Designing a nanobody against a HicB family protein

A phenylalanine sits amid the strands of our binding site, an aromatic ring with acidic and polar side chains for neighbours. It belongs to the target, a HicB family protein from Legionellales, and our binder is a nanobody of 115 residues. Every structure here is computed, and every effect comes from comparing predicted interfaces rather than from measurement.

The target sequence: MLQYKGYIGHAVFDDLNELFFGEIINTQTVITFQATMSHQLKNAFMEAIDNYLKSCEKQLKEPELPLSGQLALTVSPELHRDVFMAAKNSGVSLNVWICSALRHAVCRH

The starting nanobody: QLQLVESGGGLVQAGGSMRLSCAASRNVIRFPVGWHRQAPGKQRELVAKIFGEIIDYADSVKGRFTISRDNTKNTVYLQMNSLKVEDTAVYYCAAFSVREAETYWGQGTQVTVSS

Here is the predicted structure of the unmutated complex.
């Protein structure tokens, strides 16, 4: 996965076209990039994002922010209950408990 | 799954124009979509490709062919002008799924350019 200014990129090689095709995966706005070689992917990705941002500025348009801080999750009823009870026993809101757990999971890497 | 249906082929005199359409079963803005052609006894070759805002053409068709996309109709077009006998081929629409790493093909449409 490629990362730049909060945008996340994914790319796949297409044997037919002999090119890497990539897109930003964390926006509704379609932002694409391509490269002939794998070592060019990061630069193509960054350029696509910078060009998107420059285009928004020229059009006096607010760019789509790639990460809002809002998540939509669906969990099993059992997990929901377990998390609810864990938050209650810790004396914090469900949101605070989940954010702490997610922070821990991210930091363990 | 993605289904592609080409239309617009037929017989045309050299120097003429023709427009091919590739109707997709769903929105293809996130797909690289290309027109390929295969003449009798030749290998299939890419003619034109559109991916987001990126457009590429084979050298043999630059300035004569224009690829475009209408997202409201889920359709990709190939406008072919100044047609030559050498443009005679079966033209295929292909879409590559970046998410699935898989290529979807239409059935092809024959273009015949007479002298």
């Amino acid at each position: 996965m490629l990362q730049y200014k909060g945008y996340i990129g994914h790319a796949v090689f297409d044997d037919l076209n002999e090119l890497f095709f990539g897109e930003i995966i964390n926006t509704q706005t379609v932002i694409t990039f391509q490269a002939t070689m794998s070592h060019q992917l990061k630069n193509a990705f960054m350029e696509a994002i910078d060009n998107y941002l420059k285009s928004c500025e020229k059009q006096l348009k607010e760019p789509e922010l790639p990460l809002s801080g809002q998540l939509a999750l669906t969990v099993s009823p059992e997990l929901h209950r377990d998390v609810f009870m864990a938050a209650k026993n810790s004396g914090v809101s469900l949101n605070v408990w989940i954010c702490s757990a997610l922070r821990h999971a991210v930091c363990r890497h | 799954q993605l289904q592609l249906v080409e239309s617009g082929g037929g017989l045309v005199q050299a120097g003429g124009s023709m427009r091919l359409s590739c109707a997709a079963s769903r929105n293809v803005i996130r797909f690289p979509v290309g027109w390929h052609r295969q003449a009798p006894g030749k290998q299939r070759e890419l003619v034109a490709k559109i991916f987001g805002e990126i457009i590429d053409y084979a050298d043999s068709v630059k300035g004569r062919f224009t690829i475009s996309r209408d997202n409201t109709k889920n359709t990709v077009y190939l406008q072919m002008n100044s047609l030559k006998v050498e443009d005679t081929a079966v033209y295929y629409c292909a879409a590559f799924s970046v998410r699935e790493a898989e290529t979807y093909w239409g059935q092809g449409t024959q273009v015949t350019v007479s002298s």

Numbering runs sequentially along each chain, without an antibody scheme. That phenylalanine is target F21, and at the start it meets binder P32 in CDR1, K49 and F51 in CDR2, and F96 and V98 in CDR3. We compare each variant with the parent sequence, meaning the best design up to that point.

1. We begin in CDR2 with K49I+G52R. Binder K49 lies against target F21 and hydrogen bonds to target Q34, while G52 only grazes target T32. Relative to the parent sequence, this variant is predicted to bind worse. It cannot be placed reliably on the target. Losing the lysine's hydrogen bond or crowding the glycine's position could be responsible, and we cannot separate the two.

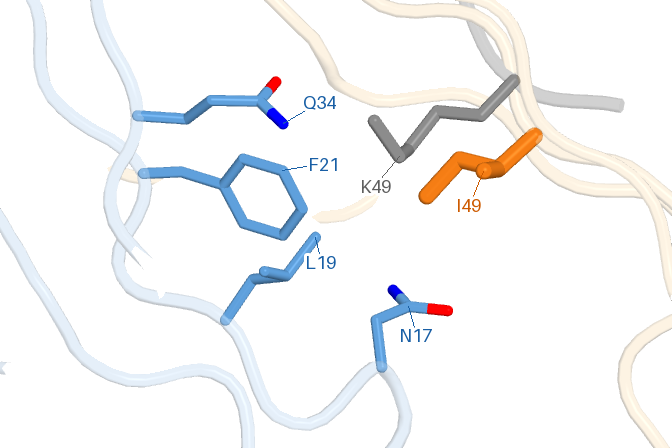
K49I beside target N17, L19, F21 and Q34, with the old side chain gray, the new one orange and target residues blue. The close-ups each come from a single predicted structure, whose polar contacts are dashed; the discussion ignores those that don't recur across predictions.

2. Next comes R30Y, in CDR1. The arginine forms a salt bridge with target E23, hydrogen bonds to the backbone of target I24, T27 and Q28, and rests on target V30. Here's my read of the prediction: probably a large loss in affinity. No dependable binding geometry emerges, likely because tyrosine supplies neither the positive charge nor arginine's spread of hydrogen bond donors.

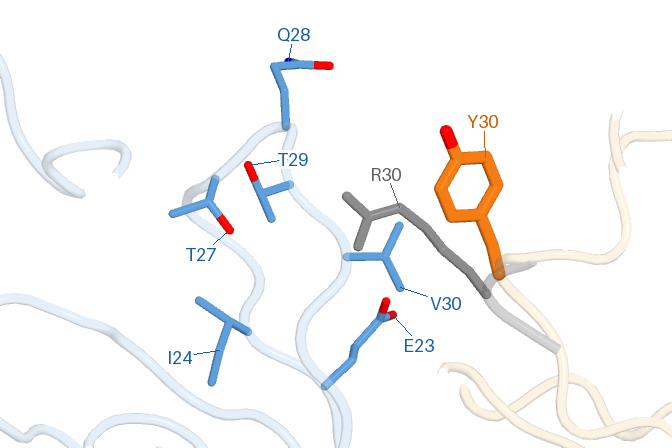
R30Y, laid onto the earlier design's pose, with target E23, I24, T27, Q28, T29 and V30.

3. Back in CDR2, consider F51H+D56A. Binder F51 covers target F21, G22 and T32 and makes a backbone hydrogen bond to T32, while D56 hydrogen bonds to target Q34. With these mutations, the binder is predicted to grip the target worse. Its placement is uncertain, and the cost could come from the more polar ring, the missing aspartate, or both.

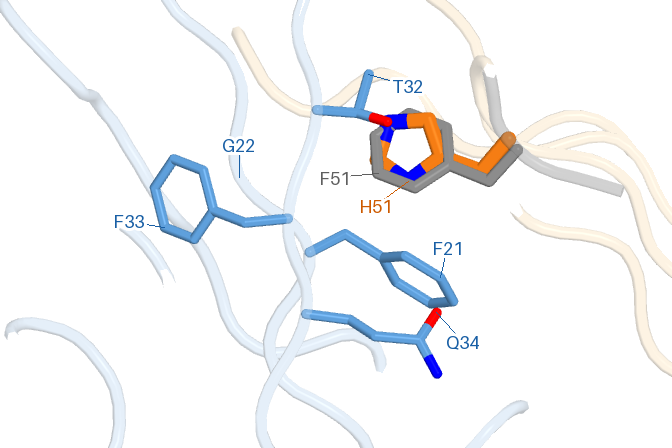
F51H with target F21, G22, T32, F33 and Q34.

4. P32M replaces the CDR1 proline that leans on target F21. The predicted consequence is strengthened binding, so this variant becomes the parent sequence. Methionine touches the same ring, and the contacts alone do not explain the gain. Perhaps releasing proline's backbone constraint lets the loop settle more comfortably.

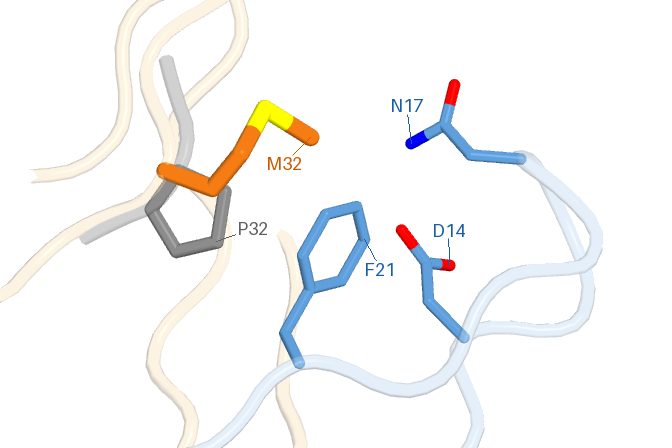
P32M with target D14, N17 and F21.

5. Now take R99W, in CDR3. This arginine forms a salt bridge with target E23 in the starting design, although it only brushes that residue in the current parent. The variant is expected to lose a great deal of affinity. There is no trustworthy model of its contacts, but I suspect that a bulky, neutral ring is a poor substitute for a positive charge near the glutamate.

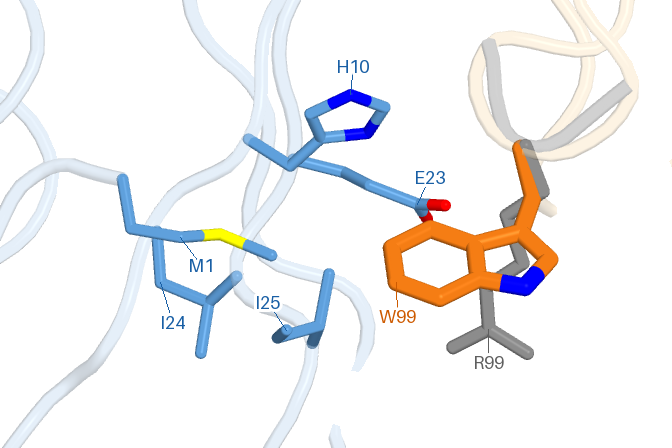
R99W, laid onto the earlier design's pose, with target M1, H10, E23, I24 and I25.

6. Here we examine A101M, at a CDR3 alanine with no consistent target contact. Predicted binding is diminished by it. Yet the methionine reaches target V12, and binder I54 picks up target T32. These additions do not explain the loss, and they remind us that touching more of the target need not improve a design.

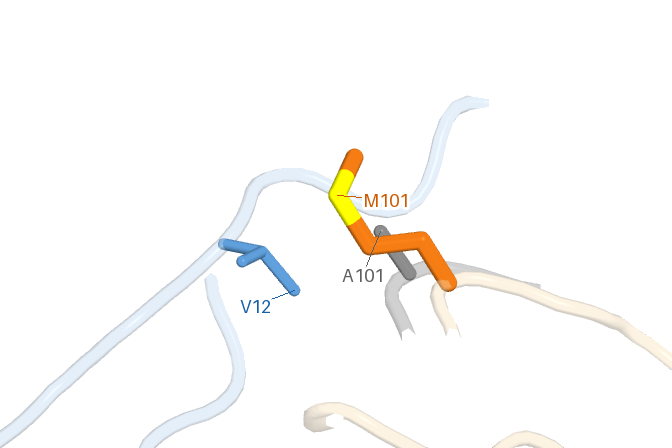
A101M with target V12.

7. R30D+F51L changes CDR1 and CDR2 together. Binder R30 holds target E23 and the nearby backbone, while F51 sits over target F21, G22 and T32. Relative to the parent sequence, the variant is expected to bind far worse. No reliable arrangement is found. Aspartate would put a negative charge near E23, and leucine would remove an aromatic face, so either could contribute.

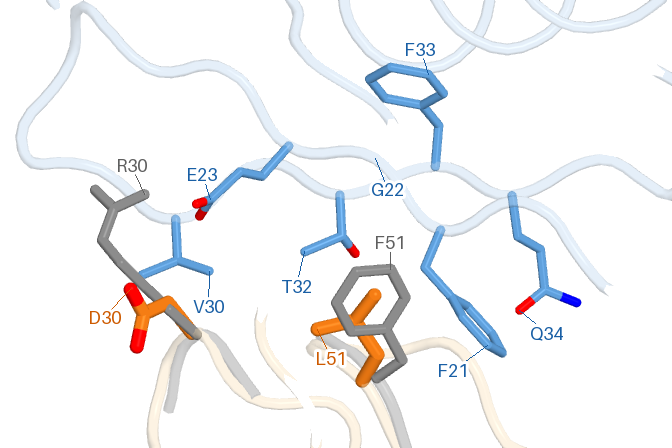
R30D+F51L, laid onto the earlier design's pose, with target F21, G22, E23, V30, T32, F33 and Q34.

8. A101R returns to the CDR3 alanine that lacks a steady partner. My read is that there is no real difference in predicted affinity, and we keep the alanine. Arginine reaches target V12, just as methionine does. Since neither helps, contact with V12 from this position seems to offer little, and it does not tell us why the two fare differently.

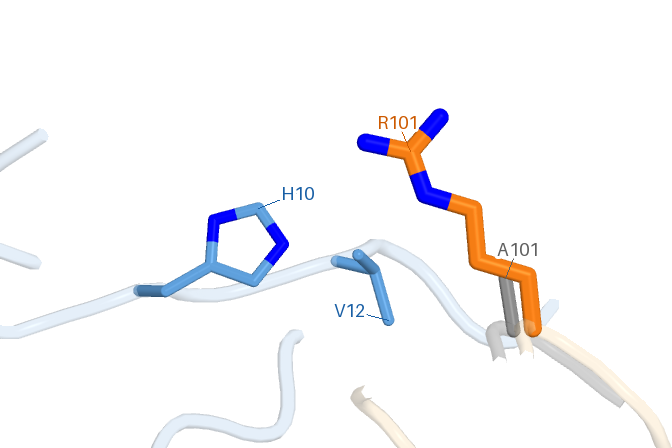
A101R with target H10 and V12.

9. In R30K+I54L, we exchange the CDR1 arginine that links target E23 to the neighbouring backbone, along with the CDR2 isoleucine that rests on target F33 and Q34. This variant is predicted to lose much of its affinity. Its position on the target is unresolved. Lysine keeps the charge but lacks arginine's flat array of donors, which may matter here, though leucine's different branching could share the blame.

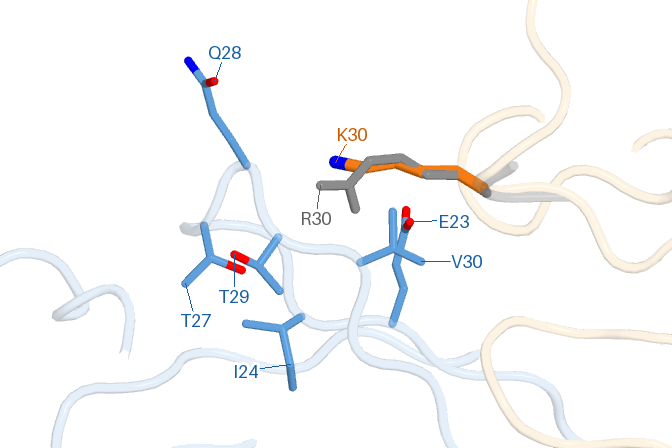
R30K with target E23, I24, T27, Q28, T29 and V30.

10. We turn to F51S+D56Y, in CDR2. The phenylalanine lies across target F21, G22 and T32, and the aspartate hydrogen bonds to target Q34. Modelled binding is sharply diminished. Without a credible complex, we can only infer that serine leaves a gap where the ring sits, or that tyrosine fits poorly beside Q34.

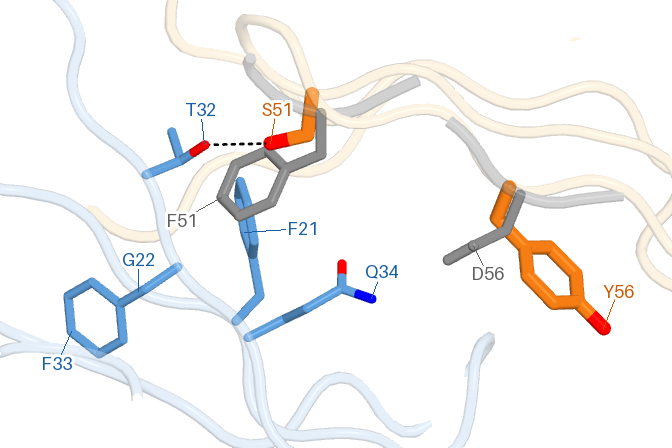
F51S+D56Y with target F21, G22, T32, F33 and Q34.

11. F96N replaces a CDR3 phenylalanine that presses against target V12, D14 and F21. Relative to the parent sequence, the variant is predicted to bind better, and we carry the mutation forward alongside M32. The asparagine hydrogen bonds to D14. Binder K49 shifts from target F21 to N17, binder V98 gains target H10 and E23, and R30 gives up its bond to the target I24 backbone. The likely lesson is that the charged D14 prefers a small polar partner to a hydrophobic ring.

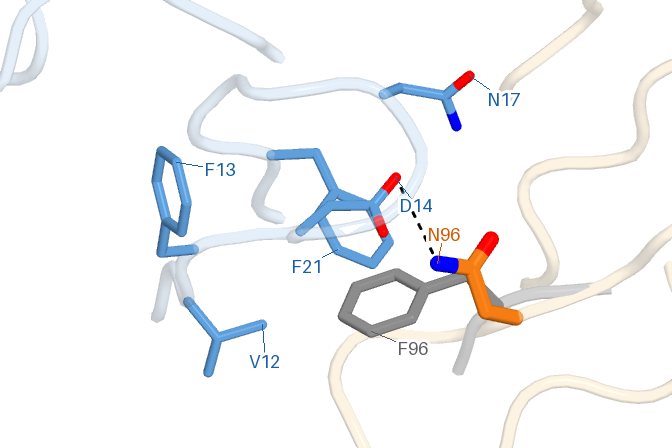
F96N with target V12, F13, D14, N17 and F21.

12. Next is M32A+E53T. Binder M32, in CDR1, contacts target F21, while E53, in CDR2, just skims target T32. Here's my read: a predicted gain in affinity, so both mutations join the parent sequence. Alanine still meets F21, and threonine remains marginal. Binder N96 now touches F21 too, and R99 settles against target E23. A smaller residue at 32 may let the loops draw closer, or removing a negative charge may suit this acidic site, but neither mutation is isolated.

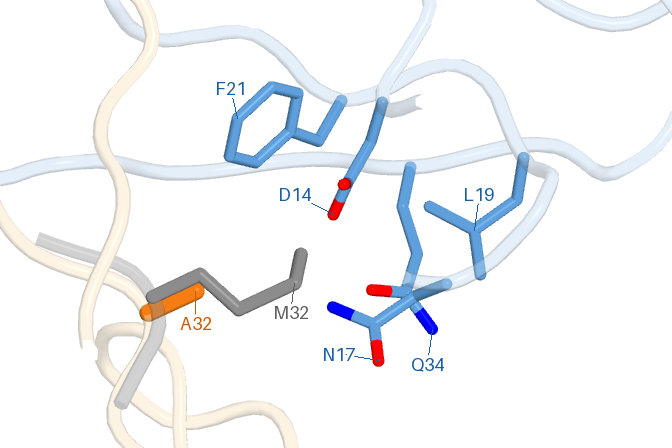
M32A with target D14, N17, L19, F21 and Q34.

13. R99H changes the CDR3 arginine that now lies along target E23 and forms a salt bridge with it. With this mutation, the binder is expected to grip the target worse. Histidine keeps the contact and makes a hydrogen bond, but the salt bridge disappears. Together with the tryptophan variant, this suggests that positive charge is what E23 favors here.

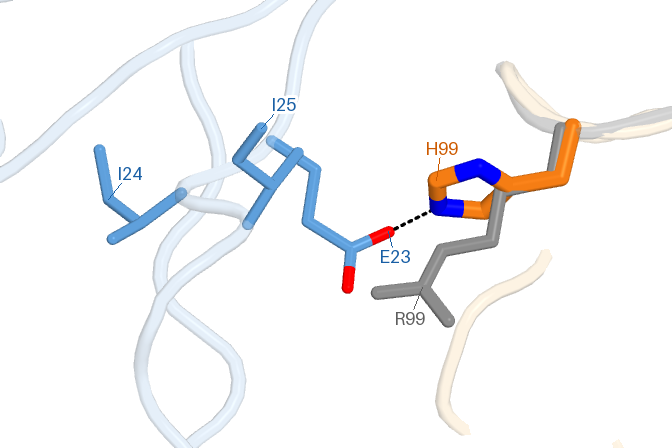
R99H with target E23, I24 and I25.

14. Consider N96Y, where the CDR3 asparagine hydrogen bonds to target D14 and touches target F21. The computed consequence is greatly weakened binding. Tyrosine contacts both residues without making that hydrogen bond. Binder K49 moves from target N17 back to F21, and V98 loses target G22 and E23, although R30 regains the target I24 backbone. Apparently a hydroxyl does not make a large ring suitable for this spot.

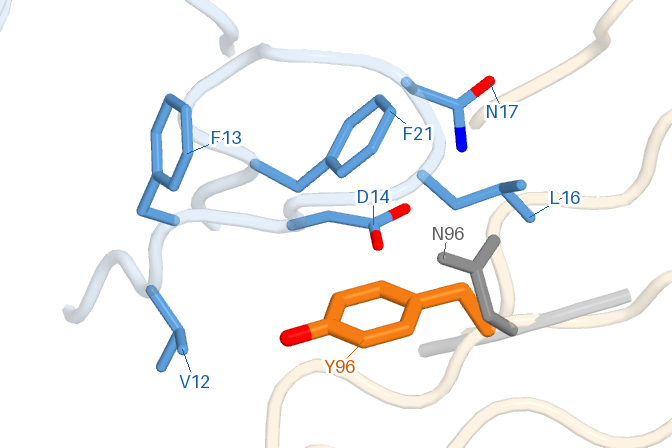
N96Y with target V12, F13, D14, L16, N17 and F21.

15. A32P+N96F restores starting residues in CDR1 and CDR3. Both A32 and N96 touch target F21, and N96 also bonds to target D14. The variant is predicted to lose considerable affinity. Proline meets F21, and phenylalanine covers target V12, D14 and F21 with no hydrogen bond. Binder F51 also loses its backbone bond to target T32, which suggests a disturbance spreading to CDR2, though we cannot assign it to either mutation.

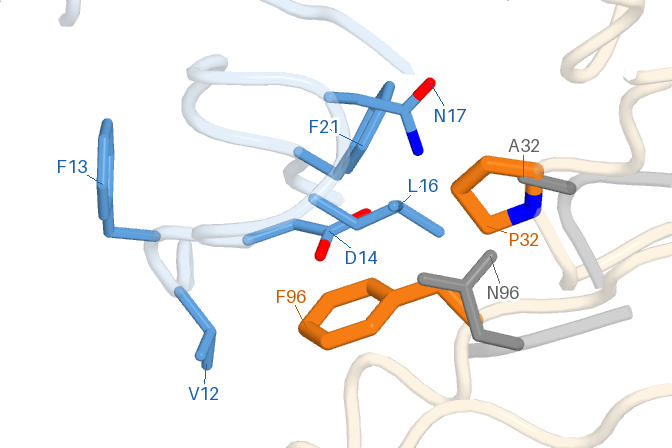
A32P+N96F with target V12, F13, D14, L16, N17 and F21.

16. Here we examine I54N+N96F. In CDR2, binder I54 spans target T32, F33 and Q34, while N96 holds target D14 and touches F21. Predicted binding is greatly diminished. N54 retains only Q34, and F96 trades the D14 hydrogen bond for ring contacts. Backbone bonds from binder R30 to target T27 and from binder F51 to target T32 also go. Reduced hydrophobic coverage at 54 may compound the change at 96.

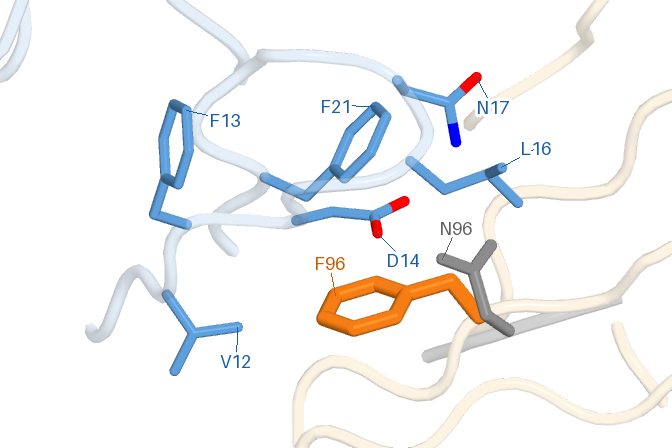
N96F with target V12, F13, D14, L16, N17 and F21.

17. I54K+N96F puts lysine in place of the isoleucine over target T32, F33 and Q34, and again replaces the partner of target D14. Relative to the parent sequence, this variant is predicted to bind far worse. K54 reaches only Q34, and F96 lies against target V12, D14 and F21. Binder K49 loses its bond to Q34, and F51 its backbone bond to T32. Lysine may unsettle CDR2, but its share of the loss is unknown.

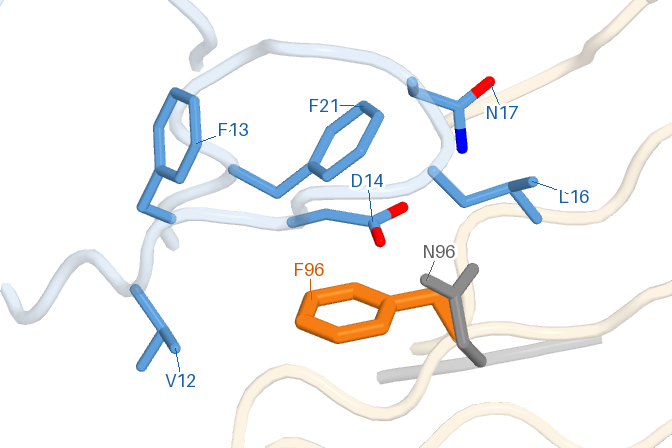
N96F beside target V12, F13, D14, L16, N17 and F21.

18. T53H alters the CDR2 threonine that makes only glancing contact with target T32. My read is that the computed affinity is about the same, so threonine stays. Histidine is just as peripheral, which likely explains why the position accepts either side chain.

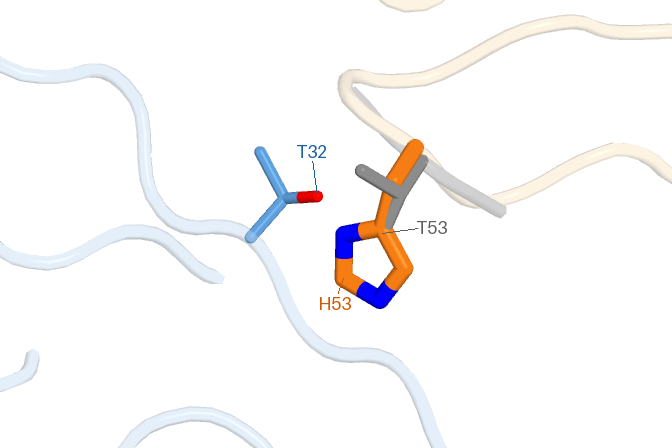
T53H with target T32.

19. Now take N96F alone, replacing the asparagine that bonds to target D14 and touches F21. With it, the binder is predicted to grip the target far worse. The ring contacts target V12, D14 and F21, and the hydrogen bond is gone. Binder K49 swaps target N17 for F21, and V98 loses target G22 and E23. This supports a preference for a small polar residue beside D14, and it means N96F could by itself account for the large losses in variants 15 to 17.

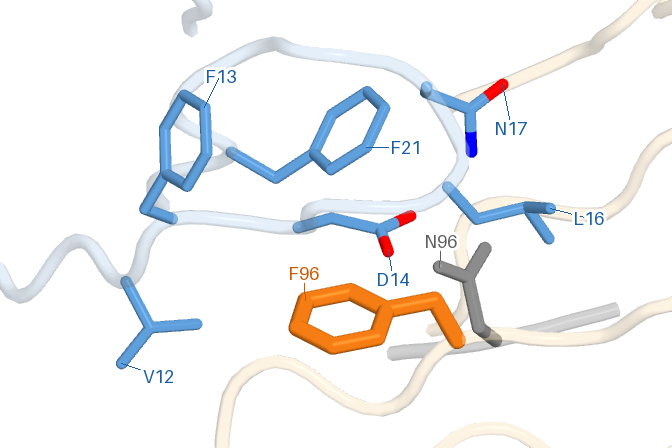
N96F among target V12, F13, D14, L16, N17 and F21.

The best design overall carries P32A+E53T+F96N relative to the start. It is predicted to bind far better than the starting nanobody, and its interface is modelled with confidence.

Its sequence: QLQLVESGGGLVQAGGSMRLSCAASRNVIRFAVGWHRQAPGKQRELVAKIFGTIIDYADSVKGRFTISRDNTKNTVYLQMNSLKVEDTAVYYCAANSVREAETYWGQGTQVTVSS

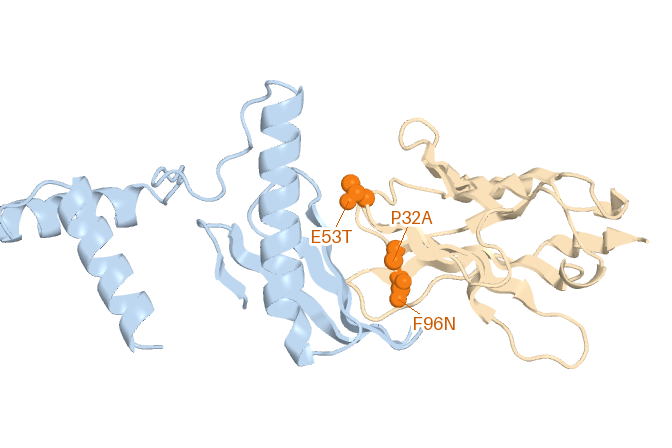
The whole final complex, with the target pale blue, the binder pale orange and the side chains that differ from the start as orange spheres.

So what does this target want? The predictions favor hydrophobic cover for target F21 and specific polar partners for the acids around it. Binder A32, F51 and V98 meet the ring, with I54 extending over target T32, F33 and Q34. Binder R30 ties target E23 to the nearby loop backbone, R99 supplies further positive charge at E23, and N96 offers target D14 a compact hydrogen bond donor. Binder K49 and D56 provide polar partners for target Q34. The case is clearest at binder positions 30, 96 and 99, whereas 49, 51, 54 and 56 change only in pairs and V98 is untested.

The predictions argue against aromatic replacements for those arginines, against phenylalanine or tyrosine at 96, and against proline at 32. Position 53 accepts threonine or histidine, and longer side chains at 101 bring no predicted benefit. Overall, the predictions favor matching each side chain to the chemistry it faces over adding bulk to reach more of the target.